# Nanobody variants against archaeal RNA polymerase subunit F

The target is DNA-directed RNA polymerase subunit F from Archaea, or possibly one domain of it.

Target sequence: MIEKMEAQNLAGVASLIGKAEETEKIKQLKNYIKKFIKIKEKDAENLKKDIEELDMIKIKGEHVVKIVDILPQDFSDLNKIFNDVSLDEEEANKILEVVRKYK

Starting nanobody, numbered sequentially along the chain: QVQLQESGGGLVQPGGSLRLSCAASGDTSGIRFVGWYRQAPGHQRELVAVKASDGGTIYTESVKGRFTISRDNARKMVYLQMNSLKPEDTAVYYCNAITIPVGLSGYDIATYWGQGTQVTVSS

Here is the predicted structure of the unmutated complex.
Amino acid sequence: MIEKMEAQNLAGVASLIGKAEETEKIKQLKNYIKKFIKIKEKDAENLKKDIEELDMIKIKGEHVVKIVDILPQDFSDLNKIFNDVSLDEEEANKILEVVRKYK
Amino acid sequence: QVQLQESGGGLVQPGGSLRLSCAASGDTSGIRFVGWYRQAPGHQRELVAVKASDGGTIYTESVKGRFTISRDNARKMVYLQMNSLKPEDTAVYYCNAITIPVGLSGYDIATYWGQGTQVTVSS
């Protein structure tokens, strides 16, 4: 899925900037965009692993998906994700500390 | 959802300078690349300068050393300083932004264009 999305995103970029003359500089821009997408894909996988490694009983699969999607920055963001269970301050800070590595 | 508005174009003599400005509004948090493109009559639009959010830049060879792209994130402004202007720099200049979603699970890339500002370099 990630490989397919990367290919679709790169084709989409070519279409969206396709009014511009295809030059070596446009090729450089495309490669630069590809770099950002690859870093983002890697960070998503690594964040998922880091959250799961916390081994917190309150964290379920749907929470991990939302954490990767939203990239929560504070307790208010976490409350939007954890609407079914209450996190104490220590639990919330453990999650936020991990997320900050991907800022 | 990003709106771009250029300003600062005009008529200038060869050797002169202009500074183009581009005000960004709307949801600007996902902008990863900002840039300037230009289009002269009878020609395709061409990349002039691009700046990535990590600080990297790309310039077309004909402007390298004469033009400088910069970005003020606090003011949501993108600039193009154009020095030592030549008649061949005459074109409509377009501001451009490329967004990549802020979260780690979104991969939809979008491109936004301004309406353009005319730069004319003539004696």

All structures here, and all gains and losses in binding, are computational estimates rather than measurements.

## F33D

The F33D variant's affinity is estimated to be far lower than that of the parent sequence, here the starting nanobody. Phe33, in the binder's CDR1, packs against Leu29, Tyr32, Ile33 and Phe36 on a target helix. With aspartate there, no reliable binding pose emerges. A small charged group is probably a poor replacement for an aromatic ring on such a hydrophobic patch.

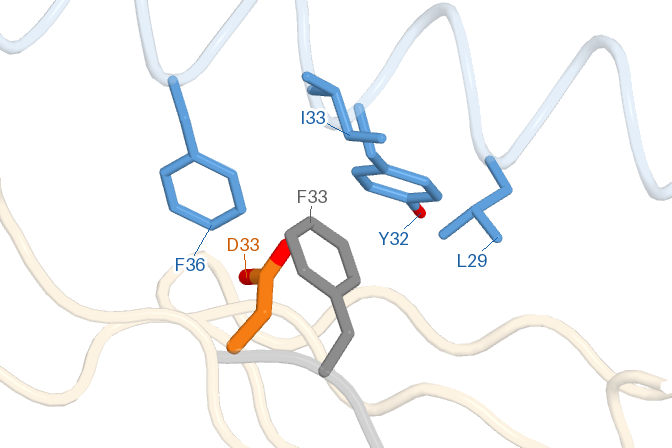
F33D beside target Leu29, Tyr32, Ile33 and Phe36, with the old side chain in gray, the new one in orange and target residues in blue. In every panel, a dashed line is a polar contact in that particular model; some don't hold up in repeat predictions, and the text doesn't count them.

## V50A/Y107F

The predicted verdict on V50A/Y107F is a large loss. In the parent, CDR2 Val50 rests on target Leu29, while CDR3 Tyr107 lies against target Met5, Asn9, Ile37, Lys40 and Glu41 and hydrogen-bonds to Asn9 through the backbone. Alanine offers less hydrophobic surface and phenylalanine lacks the hydroxyl, but the variant's placement is too uncertain to show which matters.

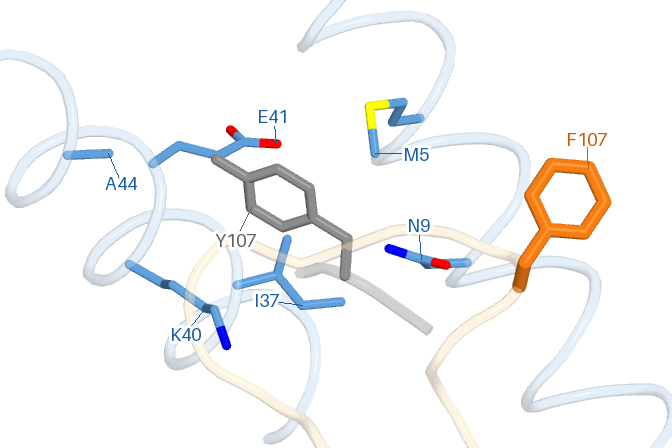
Y107F overlaid on the parent's pose, near target Met5, Asn9, Ile37, Lys40 and Glu41.

## F33T/G103D

With F33T/G103D in place, modelled binding is much weaker than for the parent sequence, and no dependable pose is found. Threonine removes the ring from the target's hydrophobic patch. Aspartate restricts the CDR3 backbone at Gly103, which in the parent hydrogen-bonds to target Lys40. Either substitution could contribute.

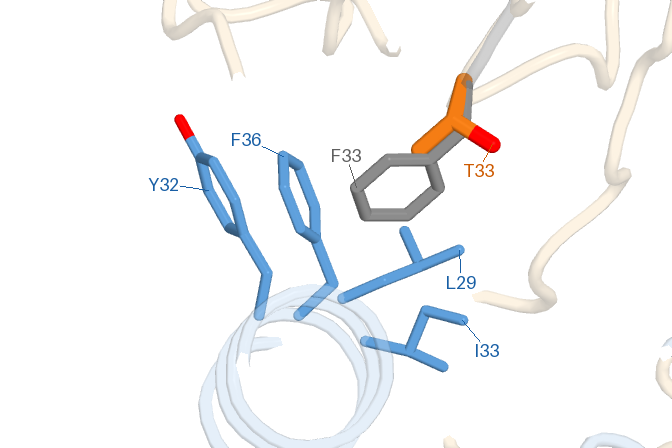
F33T superimposed on the parent's pose, with target Leu29, Tyr32, Ile33 and Phe36.

## F33T

Carrying F33T alone, the predicted complex appears far less stable than the parent's, again without a settled pose. This substitution is thus enough for a large loss, and the effect of G103D remains unknown. Threonine is uncharged, which suggests that the trouble at binder position 33 goes beyond charge: a short side chain probably cannot span the target surface from Leu29 to Phe36.

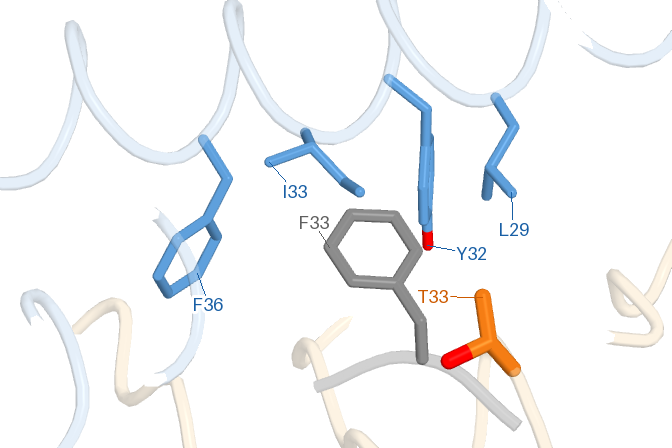
F33T next to target Leu29, Tyr32, Ile33 and Phe36.

## I58V

For I58V, the model expects binding to fall sharply. Ile58 in CDR2 sits against target Lys25, Gln28 and Leu29, whereas the valine variant cannot be placed with confidence. Valine keeps the branched, hydrophobic character and is only one carbon smaller, so the contact may depend on isoleucine's reach. The size of the loss is hard to explain from the contacts alone.

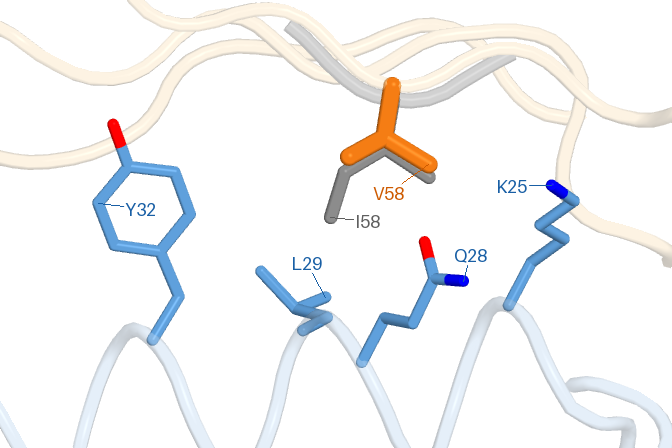
I58V laid onto the parent's pose, among target Lys25, Gln28, Leu29 and Tyr32.

## I100E

According to the structural model, I100E greatly decreases binding and leaves the pose unresolved. CDR3 Ile100 packs against target Lys40 in the parent. Glutamate might seem a natural partner for lysine, but much of a lysine side chain is hydrocarbon, and target Phe36 and Ile37 are nearby. The site probably suits a nonpolar residue better.

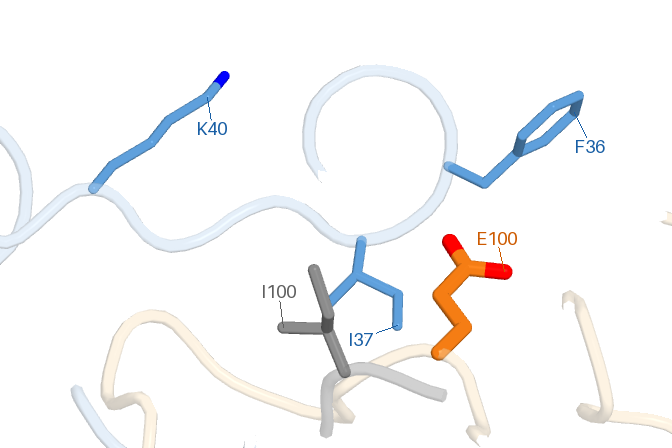
I100E with target Phe36, Ile37 and Lys40.

## F33L/Y59N

The affinity of F33L/Y59N is estimated to be well below the parent's, with no trustworthy pose. Leucine keeps binder position 33 hydrophobic but lacks the flat ring that meets target Tyr32 and Phe36. CDR2 Tyr59 only grazes target Lys25, making F33L the likelier cause, although asparagine could also disturb the nanobody itself.

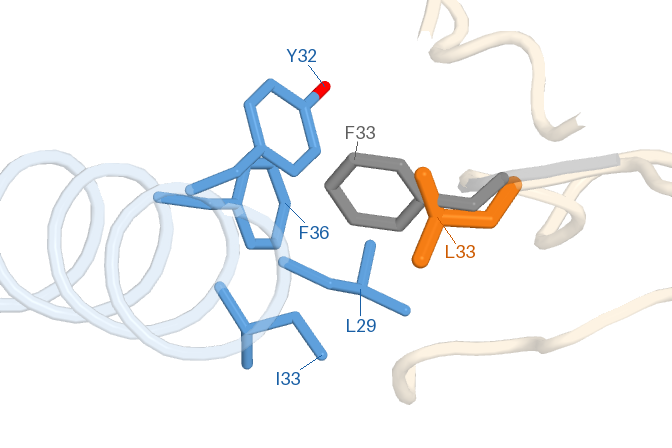
F33L alongside target Leu29, Tyr32, Ile33 and Phe36.

## F33L/V50I

F33L/V50I comes out as a large predicted loss. Binder Phe33 and Val50 both touch target Leu29, and this variant shrinks one while enlarging the other. No convincing pose results, so the extra carbon at position 50 does not appear to make up for the missing ring. It may even add crowding of its own.

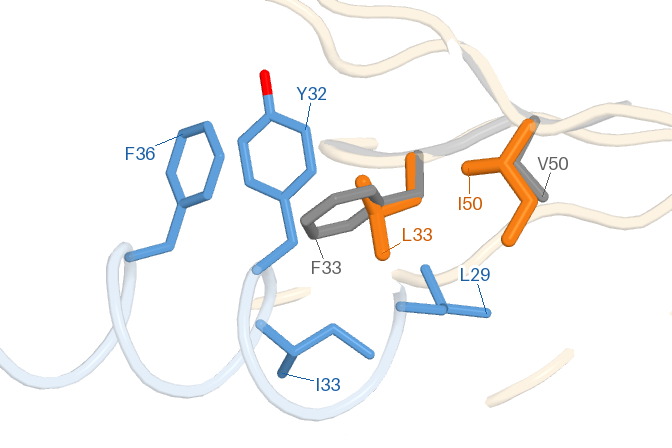
F33L/V50I overlaid on the parent's pose, with target Leu29, Tyr32, Ile33 and Phe36.

## G103L/D108L

With G103L/D108L, binding is predicted to be much weaker than for the parent sequence, and the binder's position is uncertain. In CDR3, Gly103 makes its backbone hydrogen bond to target Lys40, while Asp108 has only marginal contact with target Asn9. Two leucines add hydrophobic bulk where the parent has little packing and may reshape the loop, but their effects cannot be separated.

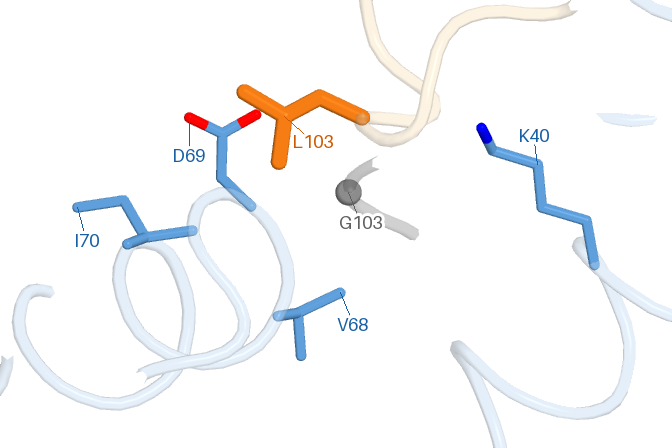
G103L superimposed on the parent's pose, near target Lys40, Val68, Asp69 and Ile70.

## A52F

The modelled complex carrying A52F appears far less stable than the parent's. Ala52 in CDR2 fits against target Tyr32 and Phe36, and the phenylalanine variant has no well-defined pose. Aromatic neighbors can welcome another ring, but where a methyl group already reaches them there is probably no room for one.

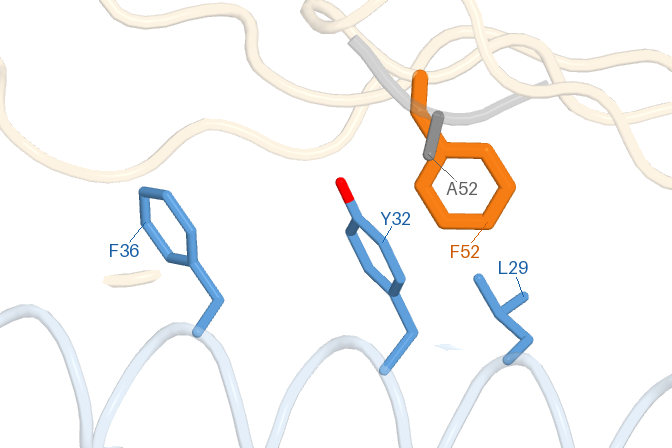
A52F beside target Leu29, Tyr32 and Phe36.

## G56L/L104P

The model expects binding to drop steeply for G56L/L104P and finds no reliable pose. The backbone of CDR2 Gly56 hydrogen-bonds to target Tyr32 in the parent. CDR3 Leu104 packs against target Asp43, Ala44, Leu47, Val68 and Leu71 and forms a backbone-to-backbone hydrogen bond with Val68. Proline has neither leucine's reach nor a backbone NH, while leucine at 56 may strain a conformation that glycine allows. Both are plausible causes.

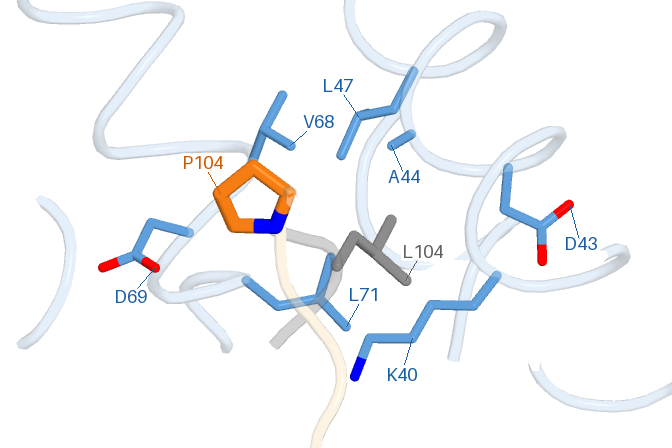
L104P laid onto the parent's pose, with target Asp43, Ala44, Leu47, Val68 and Leu71.

## P101E

According to the structural model, P101E increases binding, and this variant becomes the parent sequence. CDR3 Pro101 has a backbone hydrogen bond to target Lys40, but Glu101 makes no lasting contact with the target.

Instead, the pose shifts. Binder Ile100 gains packing on target Phe36, and binder Val102 on target Lys40 and Glu41. Binder Ala52 and Asp54 lose their contact with Phe36, and binder Gly103 loses its hydrogen bond to Lys40. The gain may come from releasing proline's constraint on the loop, since there is no sign of a glutamate–lysine salt bridge.

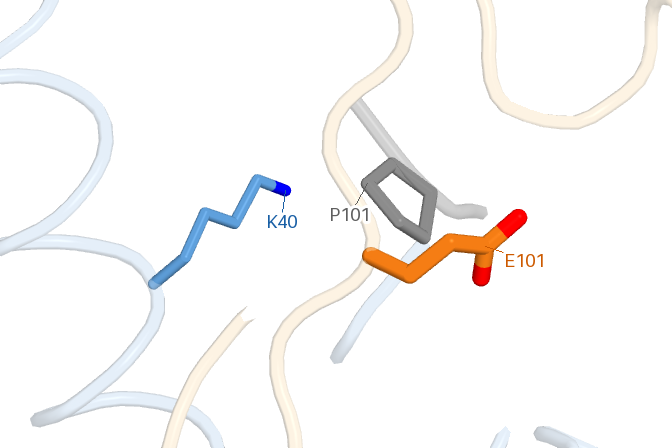
P101E with target Lys40.

## G56V/G103H

The G56V/G103H variant's affinity is estimated to be lower than that of the new parent. Binder Val56 packs on target Tyr32, but the backbone hydrogen bond made by glycine is gone, as is binder Asp54's packing on the same ring. Binder His103 rests on target Asp69, where glycine only brushed Ala44 and Asp69. Framework Glu46 also comes close to the like-charged target Glu21. The added packing seems not to cover these costs, though neither substitution is tested alone.

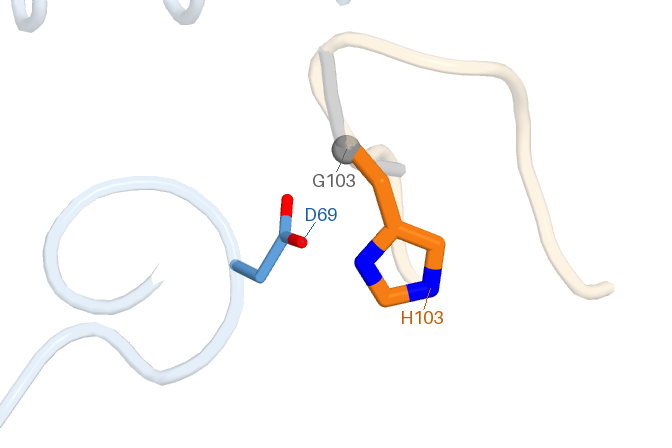
G103H next to target Asp69.

## R32G/I58A

The computed verdict on R32G/I58A is a large loss, with no credible pose. CDR1 Arg32 lies against target Phe36, and binder Ile58 against target Lys25, Gln28 and Leu29. Both substitutions strip packing from the same target helix. The result agrees with the earlier sensitivity to I58V, but R32G may share the responsibility.

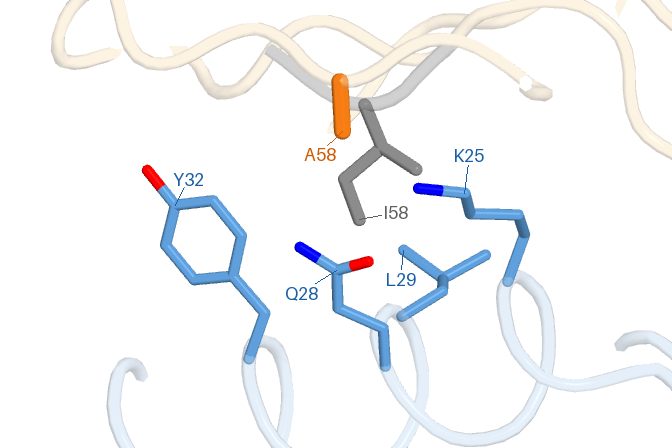
I58A overlaid on the parent's pose, near target Lys25, Gln28, Leu29 and Tyr32.

## R32Q/V102P

With R32Q/V102P in place, predicted binding is much weaker than for the parent sequence, and the pose is again indeterminate. Glutamine shortens the binder side chain that meets target Phe36 and removes its charge. Proline replaces the CDR3 valine that packs on target Lys40 and Glu41, and may stiffen the loop unfavorably. Either could account for the loss.

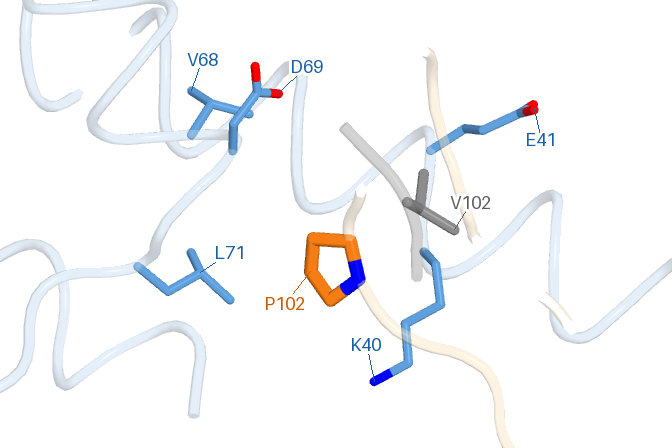
V102P with target Lys40, Glu41, Val68, Asp69 and Leu71.

## E101R/Y107K

Carrying E101R/Y107K, the modelled complex appears more stable than the parent's, and both substitutions are carried forward. In the parent's shifted pose, binder Tyr107 touches target Gln8 and Ile37. Lys107 keeps the Ile37 contact and forms a salt bridge with target Glu41, a good use of a hydrocarbon stem with a charged tip. Binder Ser105 also gains a backbone hydrogen bond to target Asp69.

Binder Arg101, like the glutamate before it, has no persistent target contact. The salt bridge is the most visible explanation, but the charge reversal at 101 could contribute too.

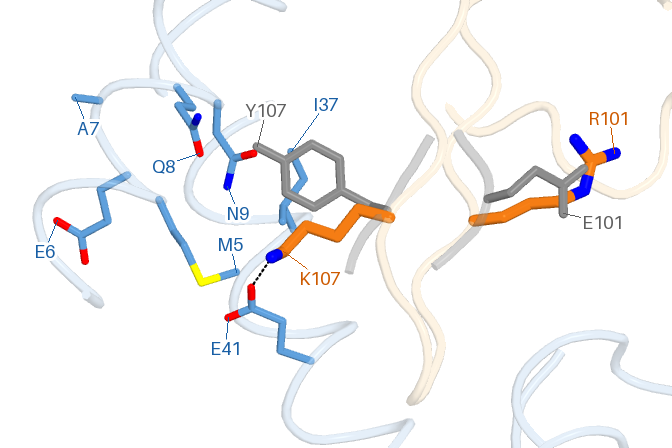
E101R/Y107K near target Gln8, Asn9, Ile37 and Glu41.

## S29F/G30F

For S29F/G30F, the model expects binding to rise, and the pair is kept. CDR1 Ser29 and Gly30 have no stable contact with the target. Binder Phe29 now packs against target Leu71 and Gln73, and binder Phe30 also covers Leu71. Elsewhere, CDR3 Ile98 gains packing on target Ile17. The rings probably help by burying more hydrophobic surface on a target loop without giving up an existing contact at either position. Their individual shares are unknown.

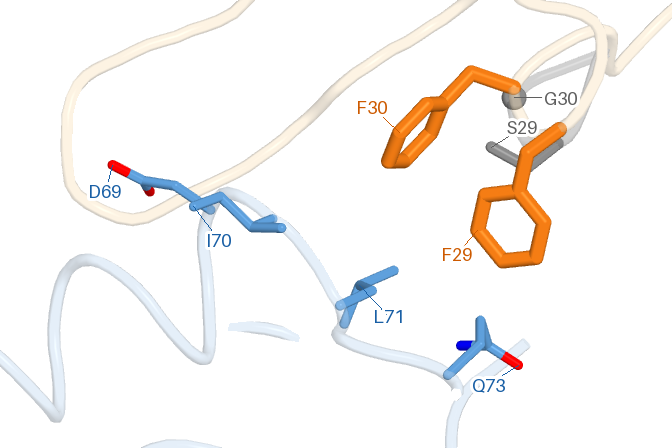
S29F/G30F with target Asp69, Ile70, Leu71 and Gln73.

## Resulting design

The best design overall carries S29F/G30F/P101R/Y107K relative to the start. It is predicted to bind far better than the starting nanobody, with a confidently modelled interface.

Final sequence: QVQLQESGGGLVQPGGSLRLSCAASGDTFFIRFVGWYRQAPGHQRELVAVKASDGGTIYTESVKGRFTISRDNARKMVYLQMNSLKPEDTAVYYCNAITIRVGLSGKDIATYWGQGTQVTVSS

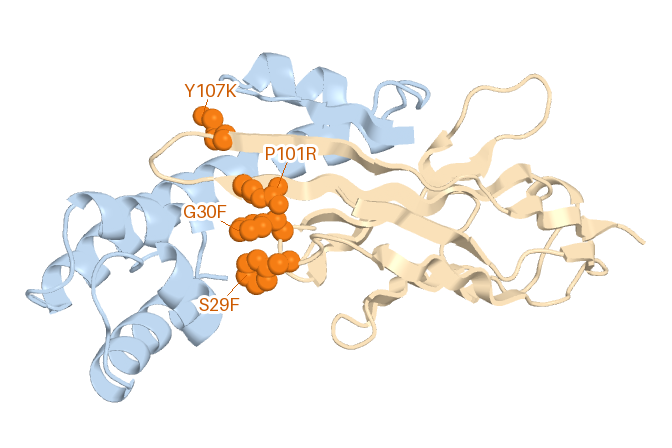
The whole final complex, with the target in pale blue, the binder in pale orange and side chains that differ from the start as orange spheres.

## What the predictions favor

The predictions favor close packing along the target helix from Lys25 to Phe36. The binder does best with phenylalanine at 33, a small residue at 52 and full-length isoleucine at 58. Binder Arg32, Val50 and Gly56 also meet this helix and seem worth keeping, although they are only changed in pairs.

In CDR3, the favored arrangement has nonpolar Ile100 against target Ile37, Val102 against Lys40 and Glu41, and Leu104 against Lys48, Val65 and Val68. Binder Ser105 hydrogen-bonds to target Asp69, and binder Lys107 pairs with target Glu41. Position 101 accepts either charge and seems mainly to benefit from losing proline. Aromatic residues at binder positions 29 and 30 extend the interface over target Leu71.

The predictions disfavor small polar residues at binder position 33, bulk at 52, shortening at 58 and glutamate at 100. Proline at 102 or 104 and replacements for Gly103 also call for caution, though that evidence comes only from paired substitutions.